# Lecture notes: a nanobody on a CHC2-type zinc finger protein

The surface covered here is built mostly from helices. One stretch, from E8 to I16 on the target, sets greasy residues such as I12 and L13 beside polar ones such as E8, Q9 and S15. F5 lies just before it, Q24 sits to one side, and V89, V92, K93 and L96 come from near the chain's far end. A binder must therefore cover nonpolar ground while satisfying charged and polar groups around it.

The target is the zinc finger CHC2-type domain-containing protein from Xanthomonas, possibly one domain of it.

Target sequence: MGKKFSNEQLEILRSIPLTDALDQLGLYWKADRDYKPRGAKEGKRYFVSMDEKVFELQVTGMKWFDMQTKKGGGGAIDLVMYLYDVDFVAAVKKLLHLPKKGL

The binder is a nanobody, with residues numbered sequentially along the chain.

Starting design: QVQLQESGGGLVQAGGSLRLSCAASAANLGGGLNGWYRQAPGKERAAAAAAIGRGTNYAADSVKGRFTISRDNAKNTVYLQMNSLKPEDTAVYYCAAFTAGDEISSYWGQGTQVTVSS

The predicted pose of the binder on its target:
């Protein structure tokens, strides 16, 4: 019937700022004011609290990197999949607050 | 199934404003990805603006500051307020939404014409 995602819909999903995604999920996060990325003056570090864990993420644009586990990815959906250890569909449902079918 | 109906298009002079509406049946527009997409003559369809989840908004660079999305949950309707319209905003505007089940599906409206005269 309908395609899961069109190219223009994917563009929107890829554009979701990572901190907006954290806010949508109700996760506590804090920017590291003292962080100095190497070379370029881009890149920021965030601490994200989730249950018993604190994630230390380096973020450059839409790219993120967990400085403790050395795993990384791109975009908000990928980040949600990583933080919650869930698949794509579950991550989209969490991030977008997708309603159940029907009214 | 999910049905989306756009309205509010028409002819407007440059600098003017229009408000598009997207009303849904069998789908709740209070969350998810409620987006407006436009296709100008001879061009591919592109994202214009969208409401994401419960608080995040997207706007393409070409419409930032001019287009605003809002919701009326009581009417299950999403609006696109278009201000300071330019001839290059002339296009068919489509509304699209998602439903959730075991898989995620997207649904599209039939489109509404917006024509901005110079």
């Amino acid at each position: 019937m309908g395609k899961k995602f069109s190219n223009e819909q994917l563009e929107i999903l890829r554009s979701i700022p990572l901190t907006d995604a954290l806010d949508q999920l109700g996760l506590y996060w804090k920017a590291d004011r003292d962080y100095k990325p190497r070379g370029a003056k881009e890149g920021k570090r965030y601490f994200v609290s989730m249950d018993e864990k604190v994630f230390e993420l380096q973020v450059t644009g839409m790219k993120w990197f967990d400085m403790q586990t050395k795993k990384g990815g791109g975009g908000a959906i990928d980040l949600v999949m990583y933080l919650y250890d869930v698949d794509f569909v579950a991550a989209v449902k969490k991030l977008l607050h997708l309603p159940k079918k029907g009214l | 199934q999910v049905q989306l109906q756009e309205s509010g298009g028409g002819l407007v002079q440059a600098g003017g404003s229009l408000r598009l509406s997207c009303a849904a049946s069998a789908a709740n527009l209070g969350g998810g990805l409620n987006g407006w997409y436009r296709q100008a003559p001879g061009k591919e369809r592109a994202a214009a603006a969208a409401a994401i989840g419960r608080g995040t908004n997207y706007a393409a660079d070409s419409v930032k500051g001019r287009f605003t999305i809002s919701r009326d949950n009581a009417k299950n309707t999403v609006y696109l307020q278009m201000n300071s319209l330019k001839p290059e905003d002339t296009a068919v505007y489509y509304c699209a939404a998602f439903t959730a089940g075991d898989e995620i599906s997207s649904y599209w409206g039939q489109g509404t014409q917006v024509t901005v005269s110079s």

In the starting model, the binder's CDR2 residues I52 and Y58 lay against the target's I12, its framework residue R45 formed a salt bridge with E8, and CDR3 residues F98 and I104 covered F5. All structures and binding outcomes in these notes are computer predictions; nothing was measured. Each design is compared with the baseline, the best-ranked design up to that point.

## G to L at position 55, Y to N at position 107

As a result of swapping G to L at position 55 and Y to N at position 107, predicted affinity held, and the baseline stayed as it was. G55, in CDR2, had only grazed the target's Q24. L55 rested against Q24 and gave it a backbone H-bond. Position 107, in CDR3, had no steady target contact before or after. Elsewhere, T56 lost its H-bond to Q24 and A50 its packing against I12, so the gains at position 55 were probably offset.

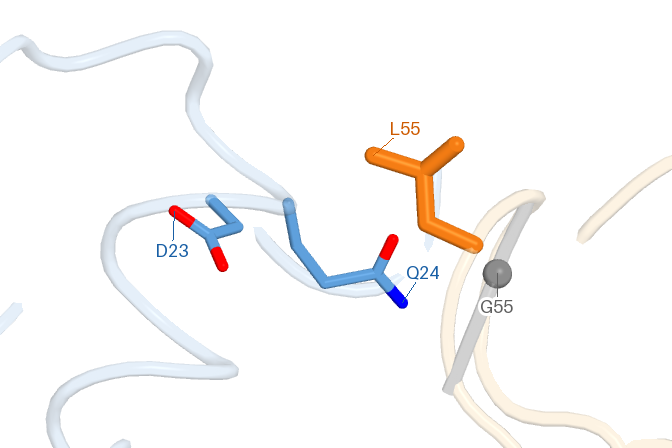
Close-up of G to L at position 55, with the old side chain in gray, the new one in orange and target residues D23 and Q24 in blue. Only one of the repeated predictions is pictured each time, with dashes for its possible hydrogen bonds; only those that persist from model to model count as bonds in the text.

## N to Q at position 28, G to K at position 32

When N to Q at position 28 and G to K at position 32 were introduced, the modelled complex with the target was far weaker. The baseline was kept. Both positions are in CDR1. N28 had lightly touched the target's P99 and L103, while G32 had paired backbone to backbone with L96. The new model was too uncertain for its contacts to be read. One inference is that a long, charged lysine fits poorly where a glycine had sat close to the target, though the pair was not separated.

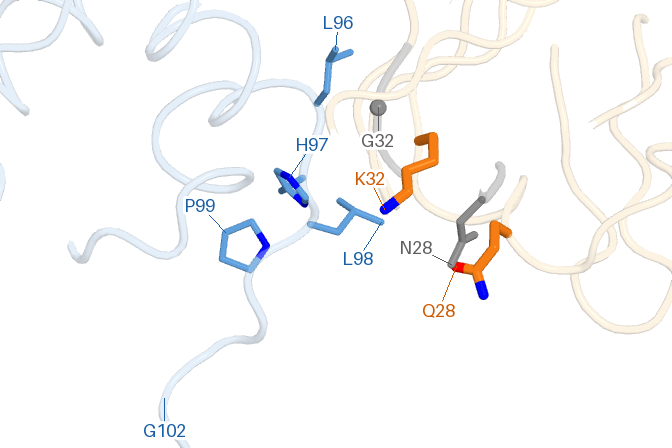
Close-up of N to Q at position 28 and G to K at position 32, with target residues L96, H97, L98, P99 and G102 drawn.

## G to S at position 32, Y to W at position 58

G to S at position 32 and Y to W at position 58 were evaluated together for their effect on binding to the target, and the predicted call was strongly unfavorable. The baseline did not change. G32 again began with its backbone pairing to L96, and Y58, in CDR2, lay against the target's I12 and S15. No dependable arrangement emerged for the new design, so the contacts cannot explain the drop. Tryptophan's extra bulk at position 58 may have been hard to fit, but the serine could equally be involved.

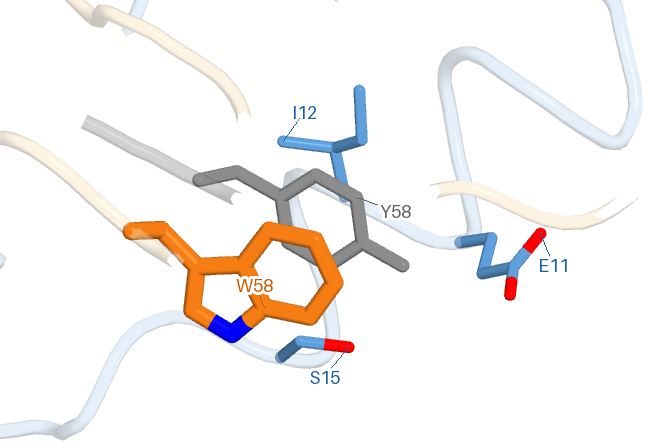
Close-up of Y to W at position 58, with target residues E11, I12 and S15 drawn.

## T to I at position 56, S to D at position 106

With T to I at position 56 and S to D at position 106 in place, the binder was predicted to bind the target more readily. This design became the new baseline. In CDR2, T56 had made an H-bond to the target's Q24; I56 gave that up and packed against D20 and Q24. In CDR3, S106 had only brushed K3, K4 and Q9, whereas D106 formed an H-bond with S6. The binder also shifted on the surface, so other contacts changed too. The larger nonpolar side chain and the new acid may both have helped, but their shares are unknown.

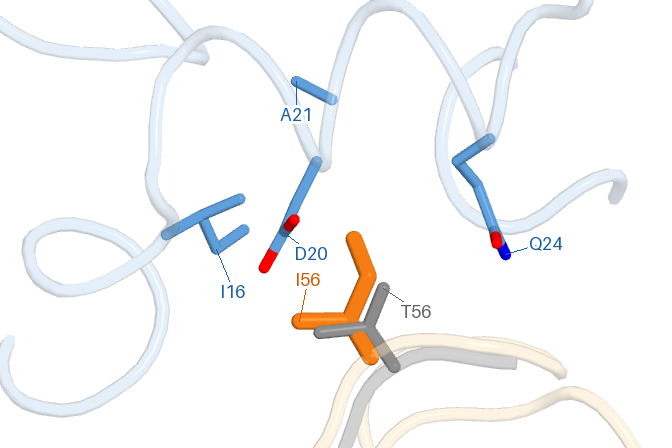
Close-up of T to I at position 56, with target residues I16, D20, A21 and Q24 drawn.

## G to N at position 101, D to F at position 106

As a result of G to N at position 101 and D to F at position 106, both in CDR3, predicted affinity was about level, and the baseline carried on unchanged. G101 had made slight contact with the target's L98 and P99; N101 had no steady contact. D106 exchanged its H-bond to S6 for F106's packing against F5 and Q9. The likely reading is an even trade, with aromatic surface gained and a polar contact lost.

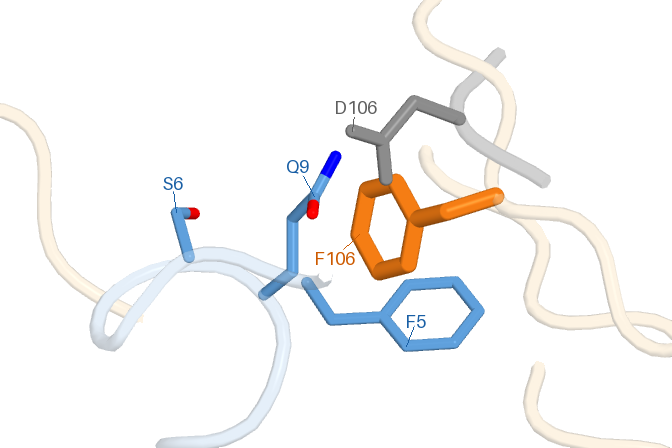
Close-up of D to F at position 106, with target residues F5, S6 and Q9 drawn.

## I to L at position 52, Y to G at position 58

When I to L at position 52 and Y to G at position 58 were introduced, the complex with the target was predicted to be far weaker, so the baseline remained. Both positions are in CDR2. I52 had packed against the target's I16, and Y58 against I12 and S15. The replacement model gave no trustworthy contacts. Glycine has no side chain with which to replace tyrosine's packing, a plausible reason for much of the loss, although the leucine was never tested apart from it here.

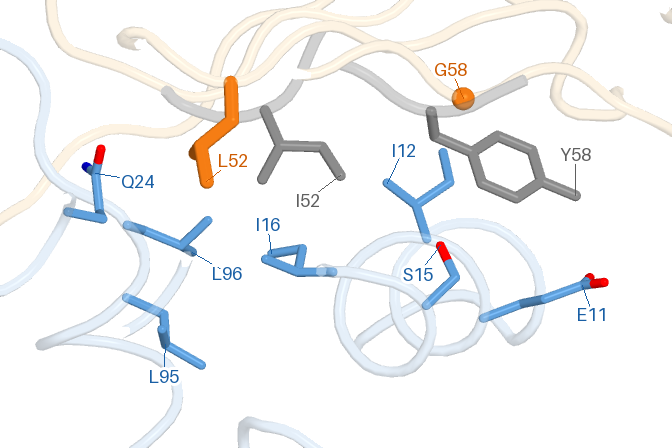
Close-up of I to L at position 52 and Y to G at position 58, with target residues E11, I12, S15, I16, Q24, L95 and L96 drawn.

## F to L at position 98, I to W at position 104

F to L at position 98 and I to W at position 104, both in CDR3, were evaluated for their effect on binding to the target, and the predicted call was favorable. This design became the baseline. F98 had covered the target's E8, Q9 and I12; L98 moved to K3 and F5. I104 had packed against F5, V92 and K93, while W104 reached K3, F5, V89, K93 and L96. The G32 backbone pairing with L96 also returned. Tryptophan's broad aromatic surface probably suits this mostly nonpolar patch, but the two swaps arrived together.

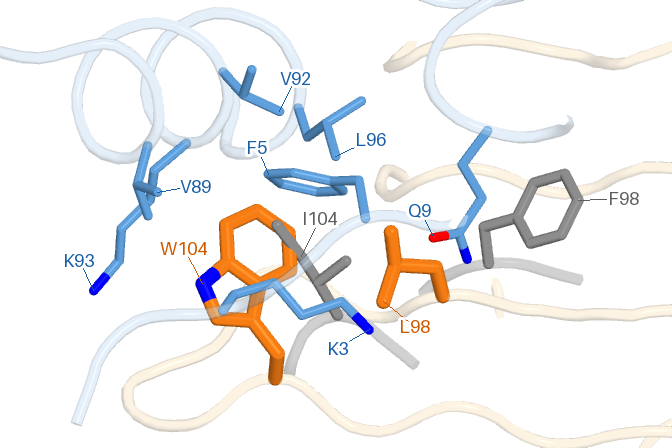
Close-up of F to L at position 98 and I to W at position 104, with target residues K3, F5, Q9, V89, V92, K93 and L96 drawn.

## G to A at position 55, L to I at position 98

With G to A at position 55 and L to I at position 98, the binder was predicted to bind the target less readily, and the baseline stood. A55 kept the backbone H-bond to the target's Q24. I98 still packed against F5, but exchanged K3 for Q9 and L96. Away from the swaps, Y58 lost its H-bond to E11 and D106 its salt bridge with K3. Those lost polar contacts may account for the decline better than the similar-sized side chain at position 98.

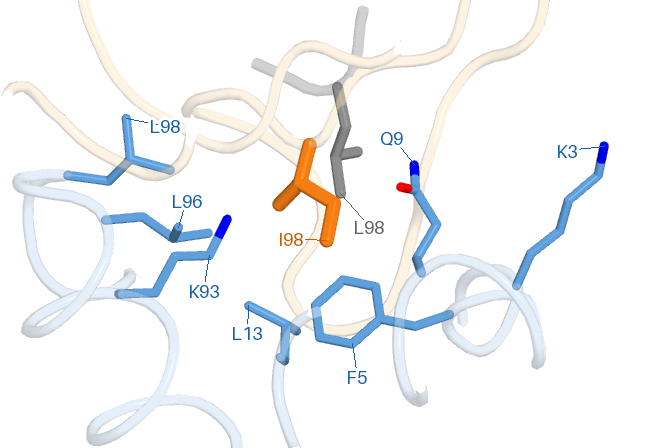
Close-up of L to I at position 98, with target residues K3, F5, Q9, L13, K93, L96 and L98 drawn.

## R to I at position 54, W to I at position 104

As a result of R to I at position 54 and W to I at position 104, predicted affinity decreased. The baseline was retained. In CDR2, R54 had only grazed the target's Q24, and I54 packed against H97 instead. In CDR3, W104's contacts with K3, V89 and L96 disappeared; I104 kept F5 and K93 and added L98. Isoleucine is smaller and covers less surface, which probably contributed.

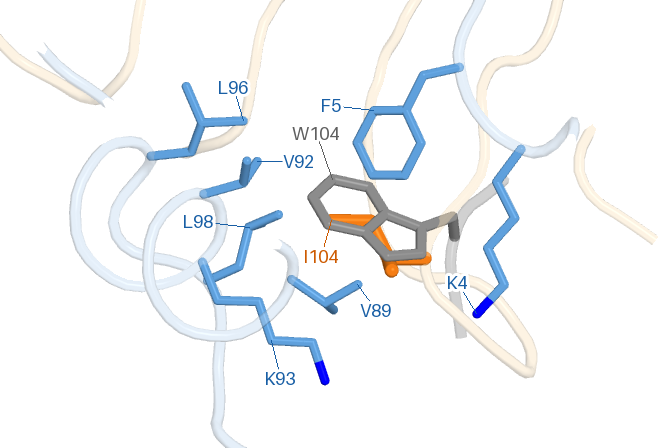
Close-up of W to I at position 104, with target residues K4, F5, V89, V92, K93, L96 and L98 drawn.

## I to L at position 52, W to I at position 104

When I to L at position 52 and W to I at position 104 were introduced, the predicted complex with the target was weaker, and the baseline held its place. L52 packed against the target's L13, I16, Q24 and L96, but lost I52's packing on I12 and backbone H-bond to Q24. I104 reached F5, V89, V92 and K93, without W104's packing on K3 and L96. Y58's H-bond to E11 also vanished. New nonpolar contacts apparently did not repay these losses, and the pair leaves the blame shared.

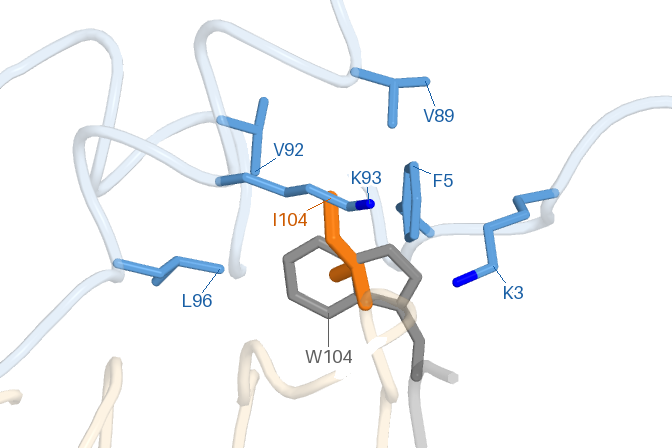
Close-up of W to I at position 104, with target residues K3, F5, V89, V92, K93 and L96 drawn.

## R to N at position 54, Y to S at position 58

R to N at position 54 and Y to S at position 58, both in CDR2, were evaluated for their effect on binding to the target, and the predicted call was strongly unfavorable. The baseline was unchanged. N54 gained an H-bond to the target's H97 and packed against it, where R54 had touched Q24 only lightly. Y58 had combined an H-bond to E11 with packing on I12 and S15; S58 kept just a faint contact with I12. Serine is probably too small to do tyrosine's work.

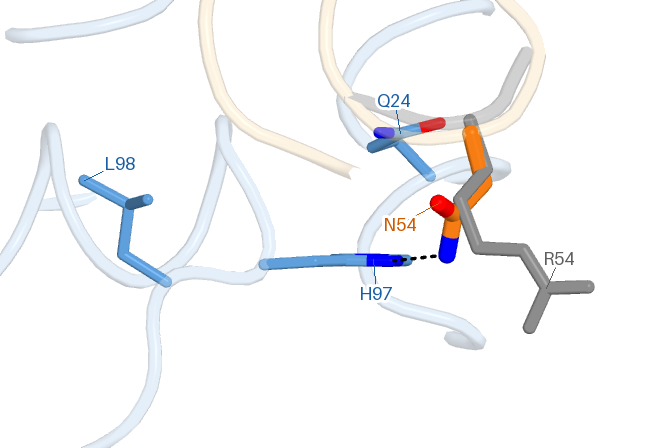
Close-up of R to N at position 54, with target residues Q24, H97 and L98 drawn.

## G to V at position 31, G to V at position 32

With G to V at positions 31 and 32, the binder was predicted to bind the target less readily, and the baseline was not replaced. In CDR1, V31 gained a backbone pairing with the target's L103 and packed against it. V32 packed against L96, but the backbone pairing that G32 had made there was gone. I52 also lost its backbone H-bond to Q24, and W104 its packing on L96. The added bulk may have disturbed a close fit.

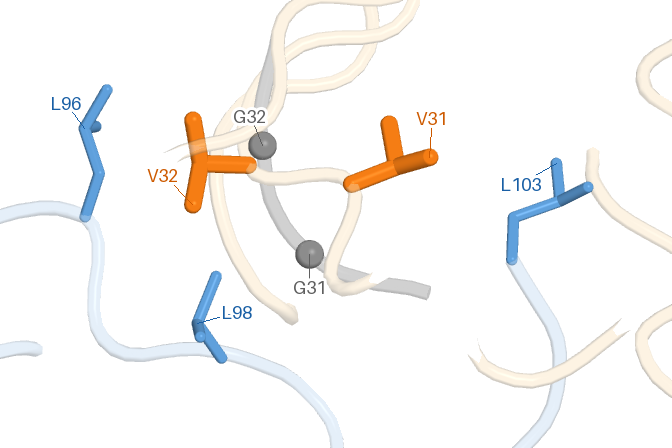
Close-up of G to V at position 31 and G to V at position 32, with target residues L96, L98 and L103 drawn.

## I to F at position 52, W to D at position 104

As a result of I to F at position 52 and W to D at position 104, predicted affinity decreased sharply. The baseline stayed in place. I52 had packed against the target's I12 and I16 with a backbone H-bond to Q24, and W104 had covered K3, F5, V89, K93 and L96. What replaced those contacts could not be modelled reliably. A small, charged aspartate is a poor match for W104's largely nonpolar surroundings, a likely but unisolated cause.

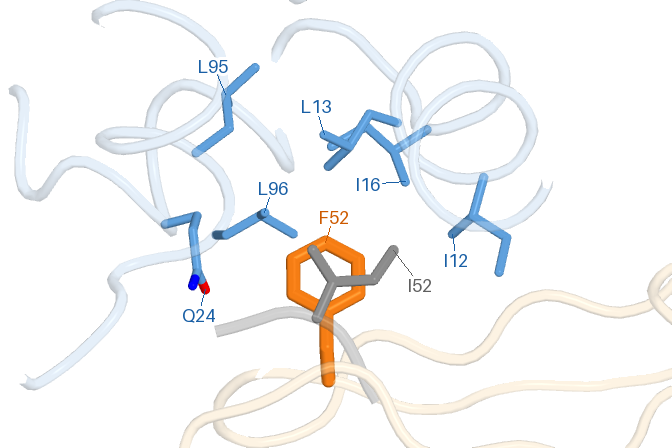
Close-up of I to F at position 52, with target residues I12, L13, I16, Q24, L95 and L96 drawn.

## L to V at position 33, Y to W at position 58

When L to V at position 33 and Y to W at position 58 were introduced, the complex with the target was predicted to be far weaker, and the baseline was kept. In CDR1, L33 had packed against the target's Q9, I12 and L96; the shorter V33 made only slight contacts. In CDR2, W58 kept the packing on I12 and S15 but lost Y58's H-bond to E11. The binder also shifted its position. Lost packing and a lost polar contact both fit the result, but cannot be weighed separately.

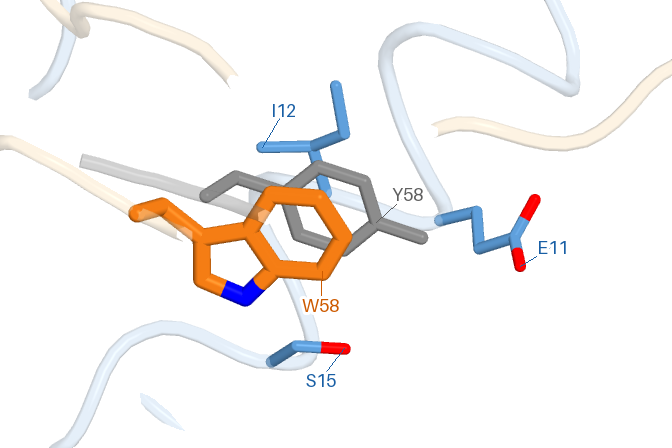
Close-up of Y to W at position 58, with target residues E11, I12 and S15 drawn.

## I to L at position 52, R to T at position 54

I to L at position 52 and R to T at position 54, both in CDR2, were evaluated for their effect on binding to the target, and the predicted call was unfavorable. The baseline remained. L52 still packed against the target's I12 and I16 and added L96, but I52's backbone H-bond to Q24 was lost. T54 made a backbone H-bond to Q24 instead. Leucine matches isoleucine in size and polarity, so its different shape may matter here; the contacts alone do not settle it.

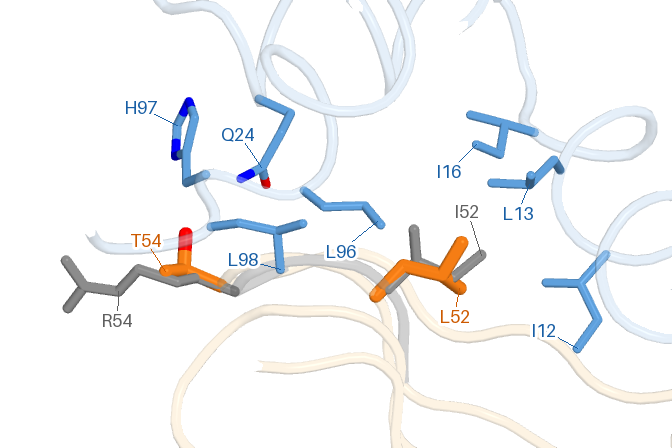
Close-up of I to L at position 52 and R to T at position 54, with target residues I12, L13, I16, Q24, L96, H97 and L98 drawn.

## A to M at position 50, I to P at position 52

With A to M at position 50 and I to P at position 52, the binder was predicted to bind the target much less readily, and the baseline stood once more. In CDR2, A50 had packed against the target's I12, beside I52's contacts with I12, I16 and Q24. The new model was too unsure to show what became of them. Proline's backbone cannot donate an H-bond, so it may be a poor substitute at position 52, while methionine adds bulk at position 50. Either could have contributed.

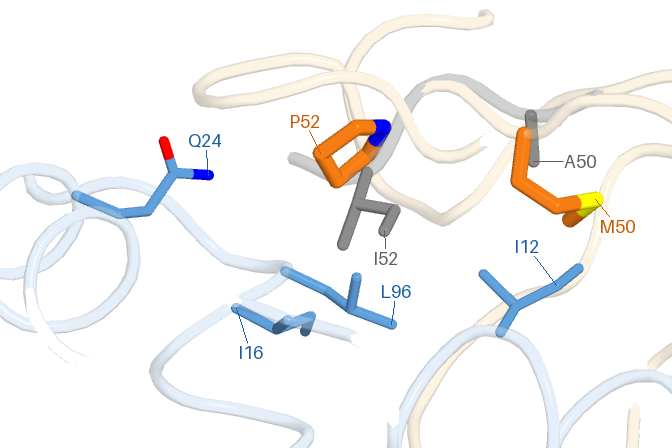
Close-up of A to M at position 50 and I to P at position 52, with the variant laid onto the earlier design's pose and target residues I12, I16, Q24 and L96 drawn.

## The best design and what this target wants

The overall best is the design that added F98L and I104W to T56I and S106D. It was predicted to bind far better than the start, though its modelled interface earns only moderate confidence.

Best design: QVQLQESGGGLVQAGGSLRLSCAASAANLGGGLNGWYRQAPGKERAAAAAAIGRGINYAADSVKGRFTISRDNAKNTVYLQMNSLKPEDTAVYYCAALTAGDEWSDYWGQGTQVTVSS

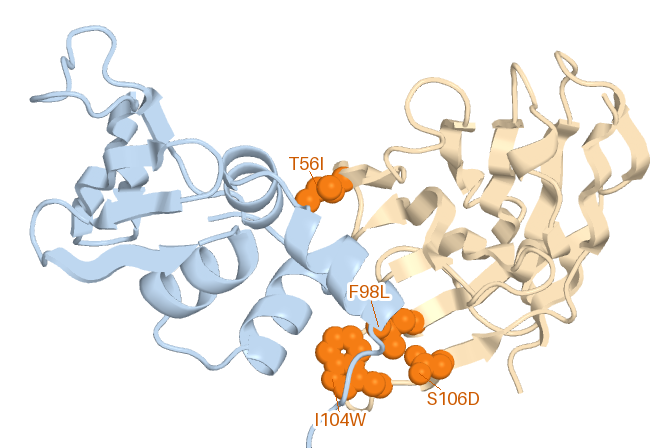
The whole final complex, with the target in pale blue, the binder in pale orange and the side chains that differ from the start as orange spheres.

The predictions favor a nonpolar core with polar contacts around it. In CDR2, keep I52 against the target's I12 and I16, and Y58 where it can pack on I12 and S15 and reach E11. Every replacement tried at either position fell in a losing pair, so the pattern is consistent but never isolated. I56 adds nonpolar contact near D20 and Q24, and came in with a favorable pair.

In CDR3, a broad aromatic at position 104 looks best suited to F5, V89, K93 and L96; isoleucine and aspartate there both accompanied losses. L98 complements it against K3 and F5. An acid at position 106 can pair with K3, though an earlier trial of phenylalanine there came out level.

In CDR1, keep G32 small, since lysine, serine and valine all appeared in losing pairs, and keep L33 for its packing. The framework's R45 offers a salt bridge to E8 that was never tested by a swap. Avoid bulk where the backbone sits close, small or charged side chains in the greasy patches, and trading away polar contacts for a little more packing. Most swaps were made in pairs, so testing them singly is the natural next step.